# Tuning a minibinder against a nuclear transport factor 2 family protein

The surface this binder covers combines a strand edge, a helix with aromatic and aliphatic side chains, a sheet bearing charged residues, and a proline-rich loop. It belongs to a nuclear transport factor 2 family protein from Sphingomonadaceae. Every structure and binding effect described here is computed, not measured.

Target sequence: MDPVQTLLAIEAIRNLKARYFYCLDTKDWDGFTQVWAPQMAHEMIAEQQKIAGPREDFVAYVAKALAGVVTVHHGHNPQIEITSPTTARAIWPFVDRLKPGPQAHPGAPELIGYGHYHETYEKSEEAGWQIKTQLVTRLRLDRPGAPGFDHAV

Starting binder, 94 residues: MLFVKTMMVLLDVVLDHAYELADLMKQFRANGGEMSDDIEDELEDVIDDGLDEAEKDMDKIGVSPEEQEEALKLLRRVMIRHVEGHYPEQFLSF

A model of the two together, with the target as the first chain:
Amino acid sequence: MDPVQTLLAIEAIRNLKARYFYCLDTKDWDGFTQVWAPQMAHEMIAEQQKIAGPREDFVAYVAKALAGVVTVHHGHNPQIEITSPTTARAIWPFVDRLKPGPQAHPGAPELIGYGHYHETYEKSEEAGWQIKTQLVTRLRLDRPGAPGFDHAV
Amino acid sequence: MLFVKTMMVLLDVVLDHAYELADLMKQFRANGGEMSDDIEDELEDVIDDGLDEAEKDMDKIGVSPEEQEEALKLLRRVMIRHVEGHYPEQFLSF
């Protein structure tokens, strides 16, 4: 793939991940659905649990989990590799901060997480670049409202 | 691996018992971060109710017996970790 097309793909993936965060944090679930491949997988580190299925099922799950939760996700400094004209992978350092409402998750502490997204992407002619798989690893998770529960992950 | 629809069932069960789990977490913290016999007994009752609810809901959507067994083990673990203050990593980590 020529260098210009490689740079355009890298920039498109940066914009895709920026839209991921914006839709997630503003609860734009229609927009959030479009960043995902139609069939996708997400892996949750803490319980070594991989989940997979249609993106619509995943977004419904996320919407329910985050109902009444104020979220801020910032990713940055990605290592992006275009592996073919239609495939790519990236690692994104991130920090997130989540504030559950008292009714949504009673007793839940505010969370501050630090880690990396490990993602793969696929490109289609119809939709452009989308996230195919996501693994979230955490280096640290702080609970400022519950100081006895802070831990390294 | 679980299907996402199975994970949704588990989330629904945890949310259905959210106030009970929060009260147990308060008791756990007040006991110096230790499980007392009373906390364990009440938690086991909440877990048993949650496992029954999850099994019924997984049957309704046709979850295989093998996936149900995996999901029920996960749900038990998640509810215990919830009371210990480690919730909600599986449910809010996106």

Each round makes substitutions in the binder and compares the result with the current lead, initially this starting design.

## Round 1: A22L

A22L is predicted to leave binding about the same. This first-helix position rests against target P106, and leucine also reaches G107. Elsewhere, some contacts disappear, including binder R81's salt bridge to target E47. The extra bulk seems tolerated without offering a net benefit, so the lead keeps alanine.

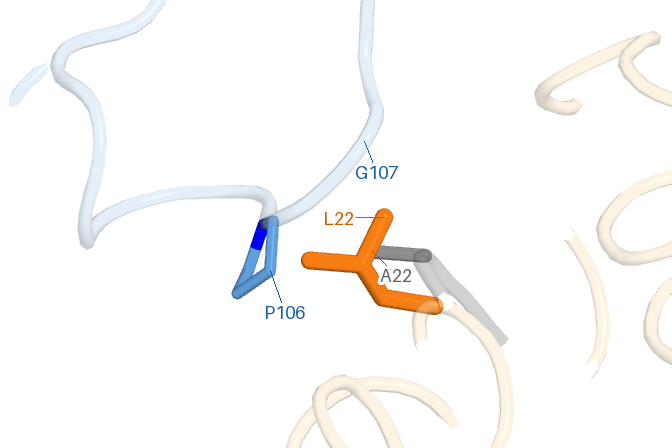
A22L beside target P106 and G107, with the old side chain gray, the new one orange and target residues blue. Dashes in these pictures mark polar contacts in a single prediction; the discussion ignores those that don't recur across predictions.

## Round 2: F28A/E89D

The F28A/E89D mutant should bind far less avidly than the current lead. Binder F28, in the first helix, normally meets target F149, while E89, in the C-terminal tail, touches target L141 and hydrogen-bonds to H151. The variant has no reliable modelled placement. Losing the ring or shortening the acid could be responsible, and neither is kept.

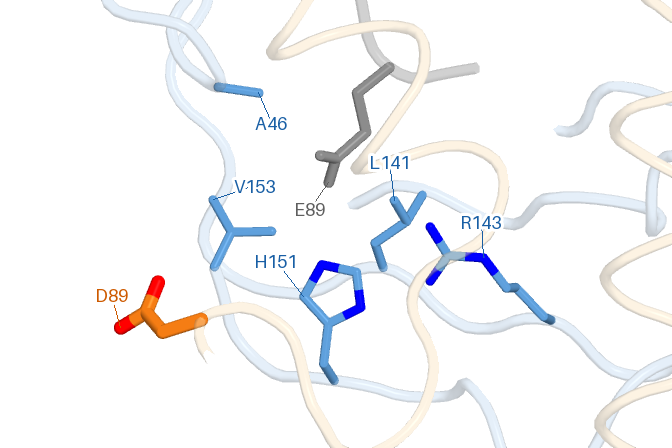
E89D overlaid on the lead's pose, near target L141, R143 and H151.

## Round 3: L2Y

L2Y yields a looser binder in the prediction and is dropped. Near the binder's N-terminus, tyrosine preserves the backbone hydrogen bonds to target K50 and A52 but loses leucine's contact with Q49. Binder L74 also parts from that glutamine, suggesting that the ring fits this strand edge less neatly.

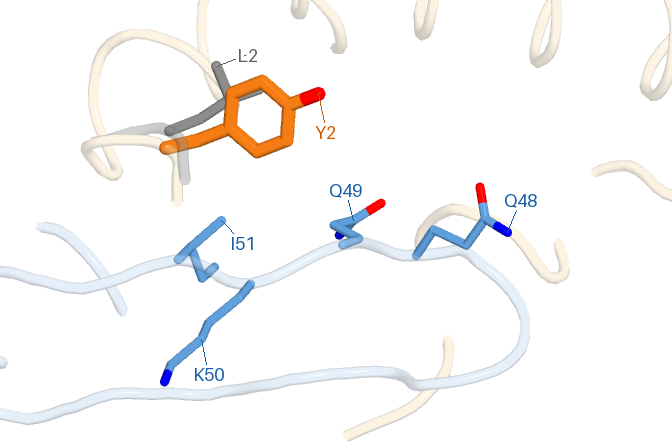
L2Y alongside target Q49, K50 and I51.

## Round 4: V4I/R81K

With V4I/R81K, the complex is expected to form more readily. Early in the first helix, isoleucine retains valine's contacts with target I51, A52, D57 and F58 and adds G53. In the third helix, lysine preserves the salt bridge to target E47 and also lies against it. Either could provide a snugger fit, and both enter the new lead.

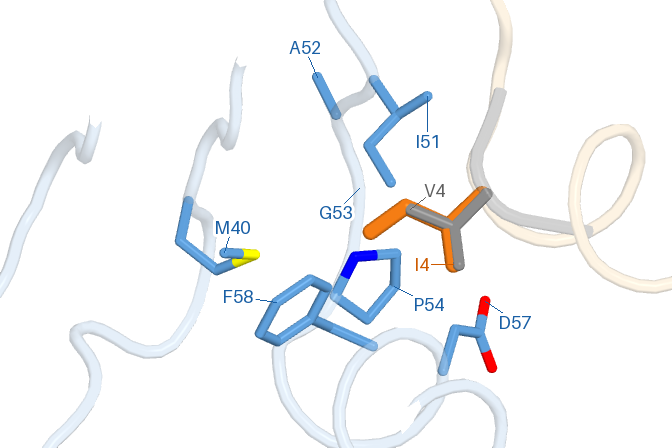
V4I among target I51, A52, G53, D57 and F58.

## Round 5: M25Y/P88R

M25Y/P88R seems to hurt predicted binding badly. In the first helix, tyrosine only grazes target G107, where methionine rested. In the tail, arginine trades proline's contact with target L111 for A108 and P109. Poorer packing or the loss of proline's rigidity may explain the decline, and the pair is rejected.

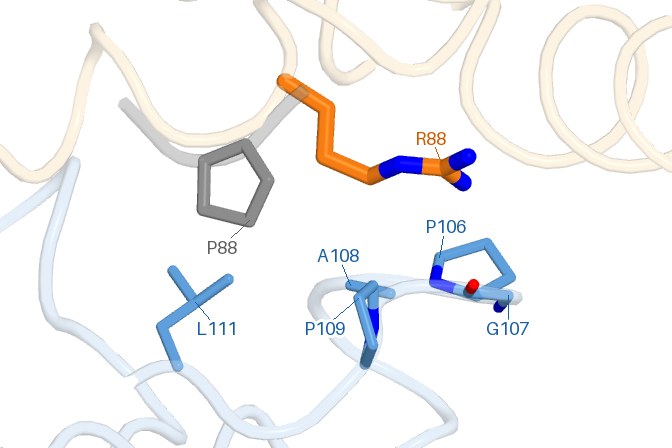
P88R near target A108, P109 and L111.

## Round 6: L74N

When evaluated, L74N helps predicted binding. Leucine in the third helix lay against target E47 and Q49, whereas asparagine hydrogen-bonds to Q49. An amide plausibly suits these polar neighbours better. Binder E89 also gains contact with target M44 and a backbone hydrogen bond with E47, although binder S93 loses its bond to target H42. N74 joins I4 and K81 in the current lead.

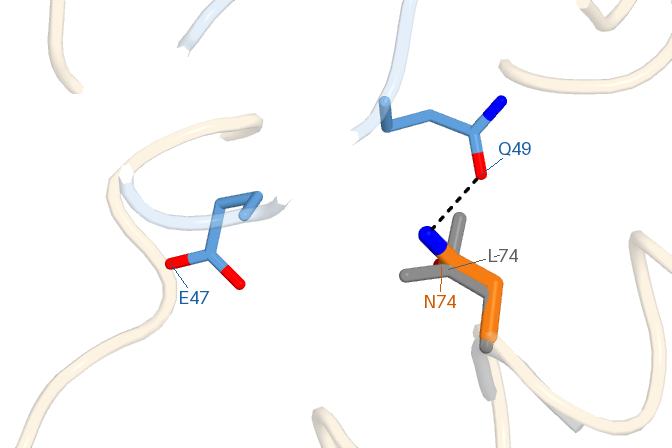
L74N beside target E47 and Q49.

## Round 7: G85Q

G85Q is predicted to weaken binding sharply and is discarded. Just beyond the third helix, the binder's glycine makes a backbone hydrogen bond to target R143. With glutamine, no dependable binding arrangement emerges. The site may lack room for a side chain, or require a backbone shape that glycine adopts most easily.

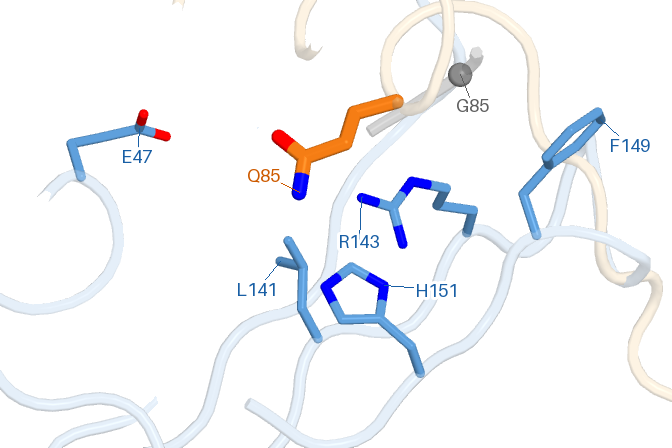
G85Q overlaid on the lead's pose, near target L141, R143 and F149.

## Round 8: Y87R

The Y87R mutant should bind less avidly than the current lead. The tail's tyrosine rests on target A108 and P109. Arginine keeps those neighbours, reaches L111 and hydrogen-bonds to H105, so the contacts do not explain the decline. A broader set of contacts need not mean a better design, and tyrosine stays.

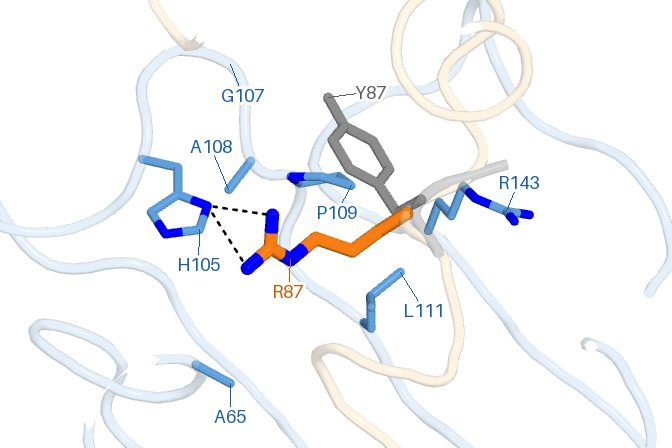
Y87R near target H105, A108, P109 and L111.

## Round 9: A18M/F94M

A18M/F94M yields a much looser modelled binder. Position 18, in the first helix, touches target P106 either way. At the C-terminus, methionine keeps the backbone hydrogen bonds to target Y20 and Y117 and the packing against F58, Y61 and V62, but loses A65 and L66. A ring probably fills this hydrophobic pocket better, though A18M could contribute. Neither carries forward.

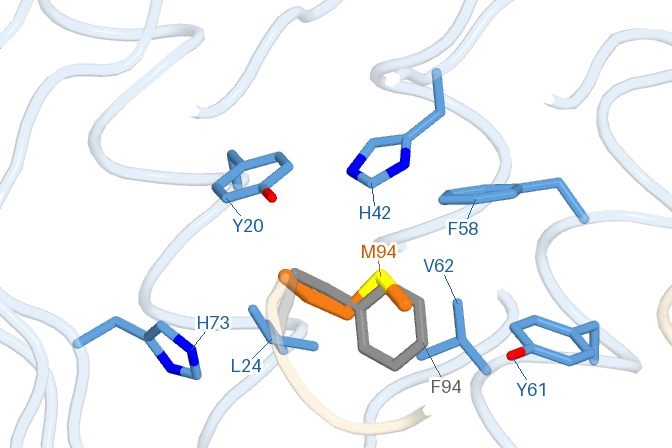
F94M among target Y20, F58, Y61 and V62.

## Round 10: I4V/E89Y

Upon I4V/E89Y, the complex is expected to form less readily. Valine gives up target G53 and picks up Y61. At position 89, tyrosine reaches target L98 and L111 and hydrogen-bonds to D96 and G113, but sacrifices glutamate's salt bridge to R138. Binder E70 and N74 also lose their hydrogen bonds to target Q49. These polar losses may outweigh the gains, though the substitutions cannot be judged separately. The lead stands.

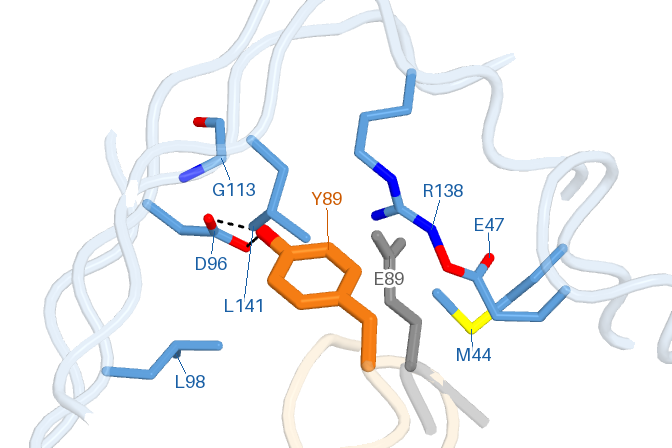
E89Y among target D96, L98, G113, R138 and L141.

## Round 11: G85M

G85M appears to hurt predicted binding severely. The glycine's backbone bonds to target R143, but the methionine variant cannot be placed on the target with confidence. Polar and hydrophobic replacements have now fared alike, supporting the inference that space or backbone geometry matters here. Glycine remains.

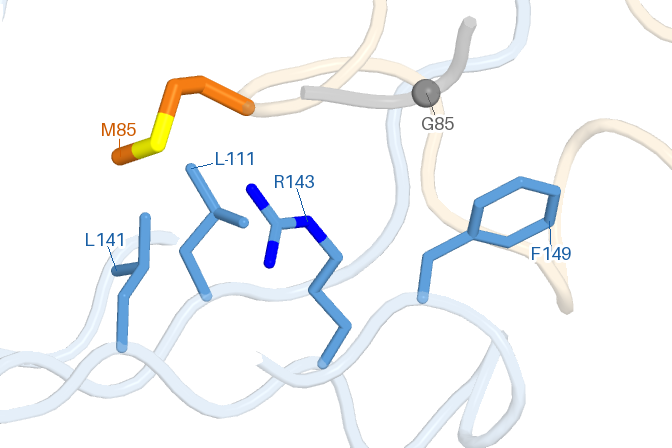
G85M overlaid on the lead's pose, near target L141, R143 and F149.

## Round 12: I4K/E84F

Evaluation of I4K/E84F predicts a large loss of binding. Lysine forms a salt bridge with target D57 but loses isoleucine's contacts with A52, G53 and F58. Backbone hydrogen bonds from binder positions 2 and 4 to the target strand disappear too. Position 84, in the third helix, merely brushes target F149 in either form. The loosened N-terminus is the likelier cause, though untested alone, and both are dropped.

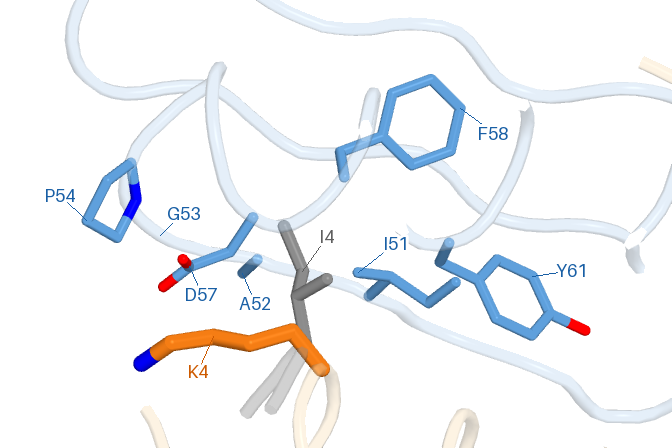
I4K near target I51, A52, D57 and F58.

## Round 13: E70N/Q90M

E70N/Q90M greatly weakens predicted binding and is set aside. In the lead, third-helix E70 hydrogen-bonds to target Q49, while Q90 in the tail touches target E47 and makes a backbone hydrogen bond with Y61. The variant has no trustworthy placement. Asparagine may be too short, or methionine ill-suited to its acidic neighbour.

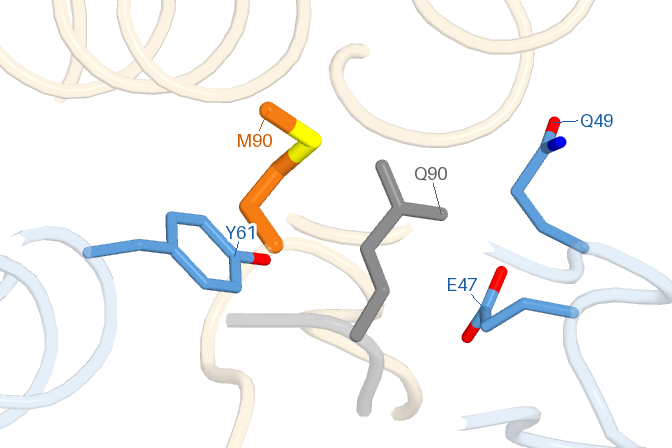
Q90M overlaid on the lead's pose, near target E47, Q49 and Y61.

## Round 14: M8W/E89K

The M8W/E89K mutant should bind far less avidly than the current lead. Binder M8, in the first helix, lies against target A60, Y61 and K64, and E89 pairs with target R138. The variant's position is uncertain, but tryptophan could crowd the target helix and lysine could repel the arginine. Neither is adopted.

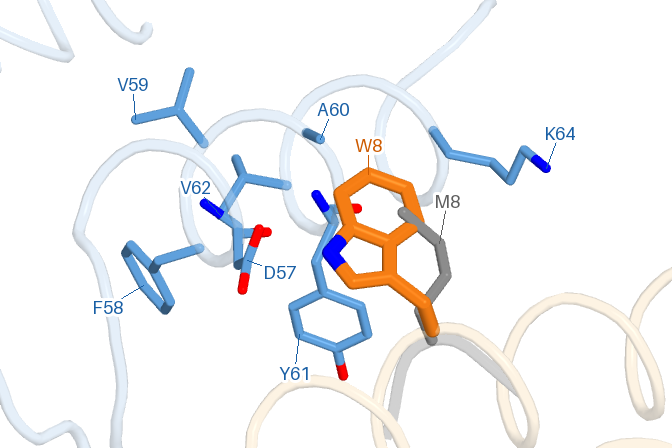
M8W overlaid on the lead's pose, near target A60, Y61 and K64.

## Round 15: Y87Q/F94E

Y87Q/F94E yields a far looser binder in the prediction, with no convincing docked arrangement. It removes the tail's rings from the target's A108 and P109 and from the pocket around F58, Y61 and V62. Burying glutamate there would probably be costly, though Y87Q may share responsibility. The lead is unchanged.

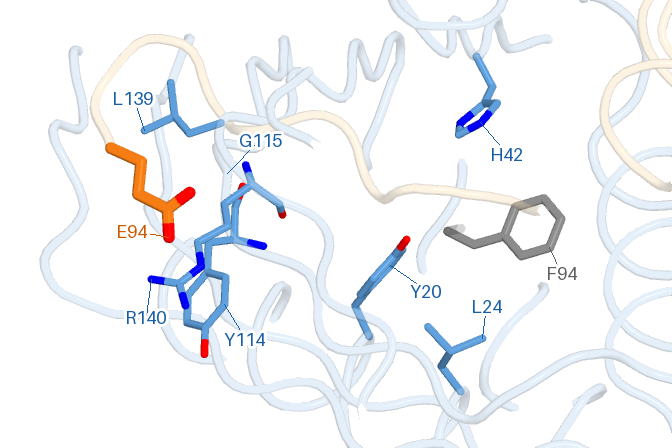
F94E overlaid on the lead's pose, near target Y20, L24 and H42.

## The resulting design

The best design carries V4I/L74N/R81K. It is predicted to bind better than the starting design, with a confidently modelled interface.

Final binder: MLFIKTMMVLLDVVLDHAYELADLMKQFRANGGEMSDDIEDELEDVIDDGLDEAEKDMDKIGVSPEEQEEALKNLRRVMIKHVEGHYPEQFLSF

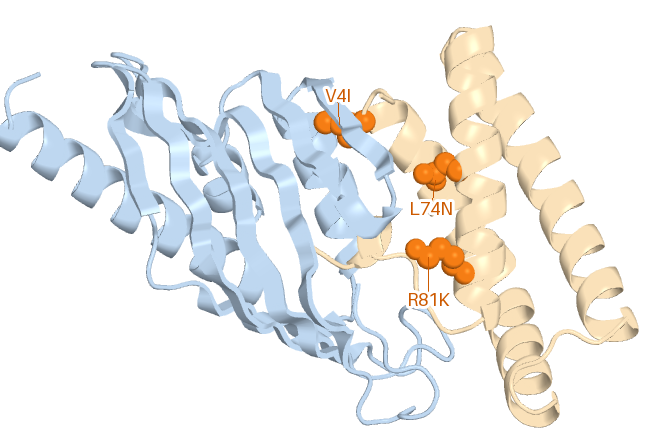
The final complex, with the target pale blue, the binder pale orange and the substituted side chains as orange spheres.

## What this target wants

At the binder's N-terminus, the predictions favor leucine at 2 and a branched hydrophobic residue at 4, with their backbones bonded to the target strand at K50 and A52. Binder M7, M8 and L11 cover target Y61, while D12 pairs with target K64. Along the third helix, polar side chains suit target Q49 and E47: binder E70, N74, R77 and K81, with the gain isolated only for N74.

In the binder's tail, the predictions favor glycine at 85 and tyrosine at 87. They also point to glutamate at 89, facing target R138, and phenylalanine at 94, filling the hydrophobic pocket, although those positions changed only in paired substitutions.

The changes best avoided, by these predictions, are a bulky side chain at binder position 85, tyrosine at 2 and arginine at 87. More tentatively, they argue against charge at 4 or 94 and against shortening, removing or reversing the negative charge at 89.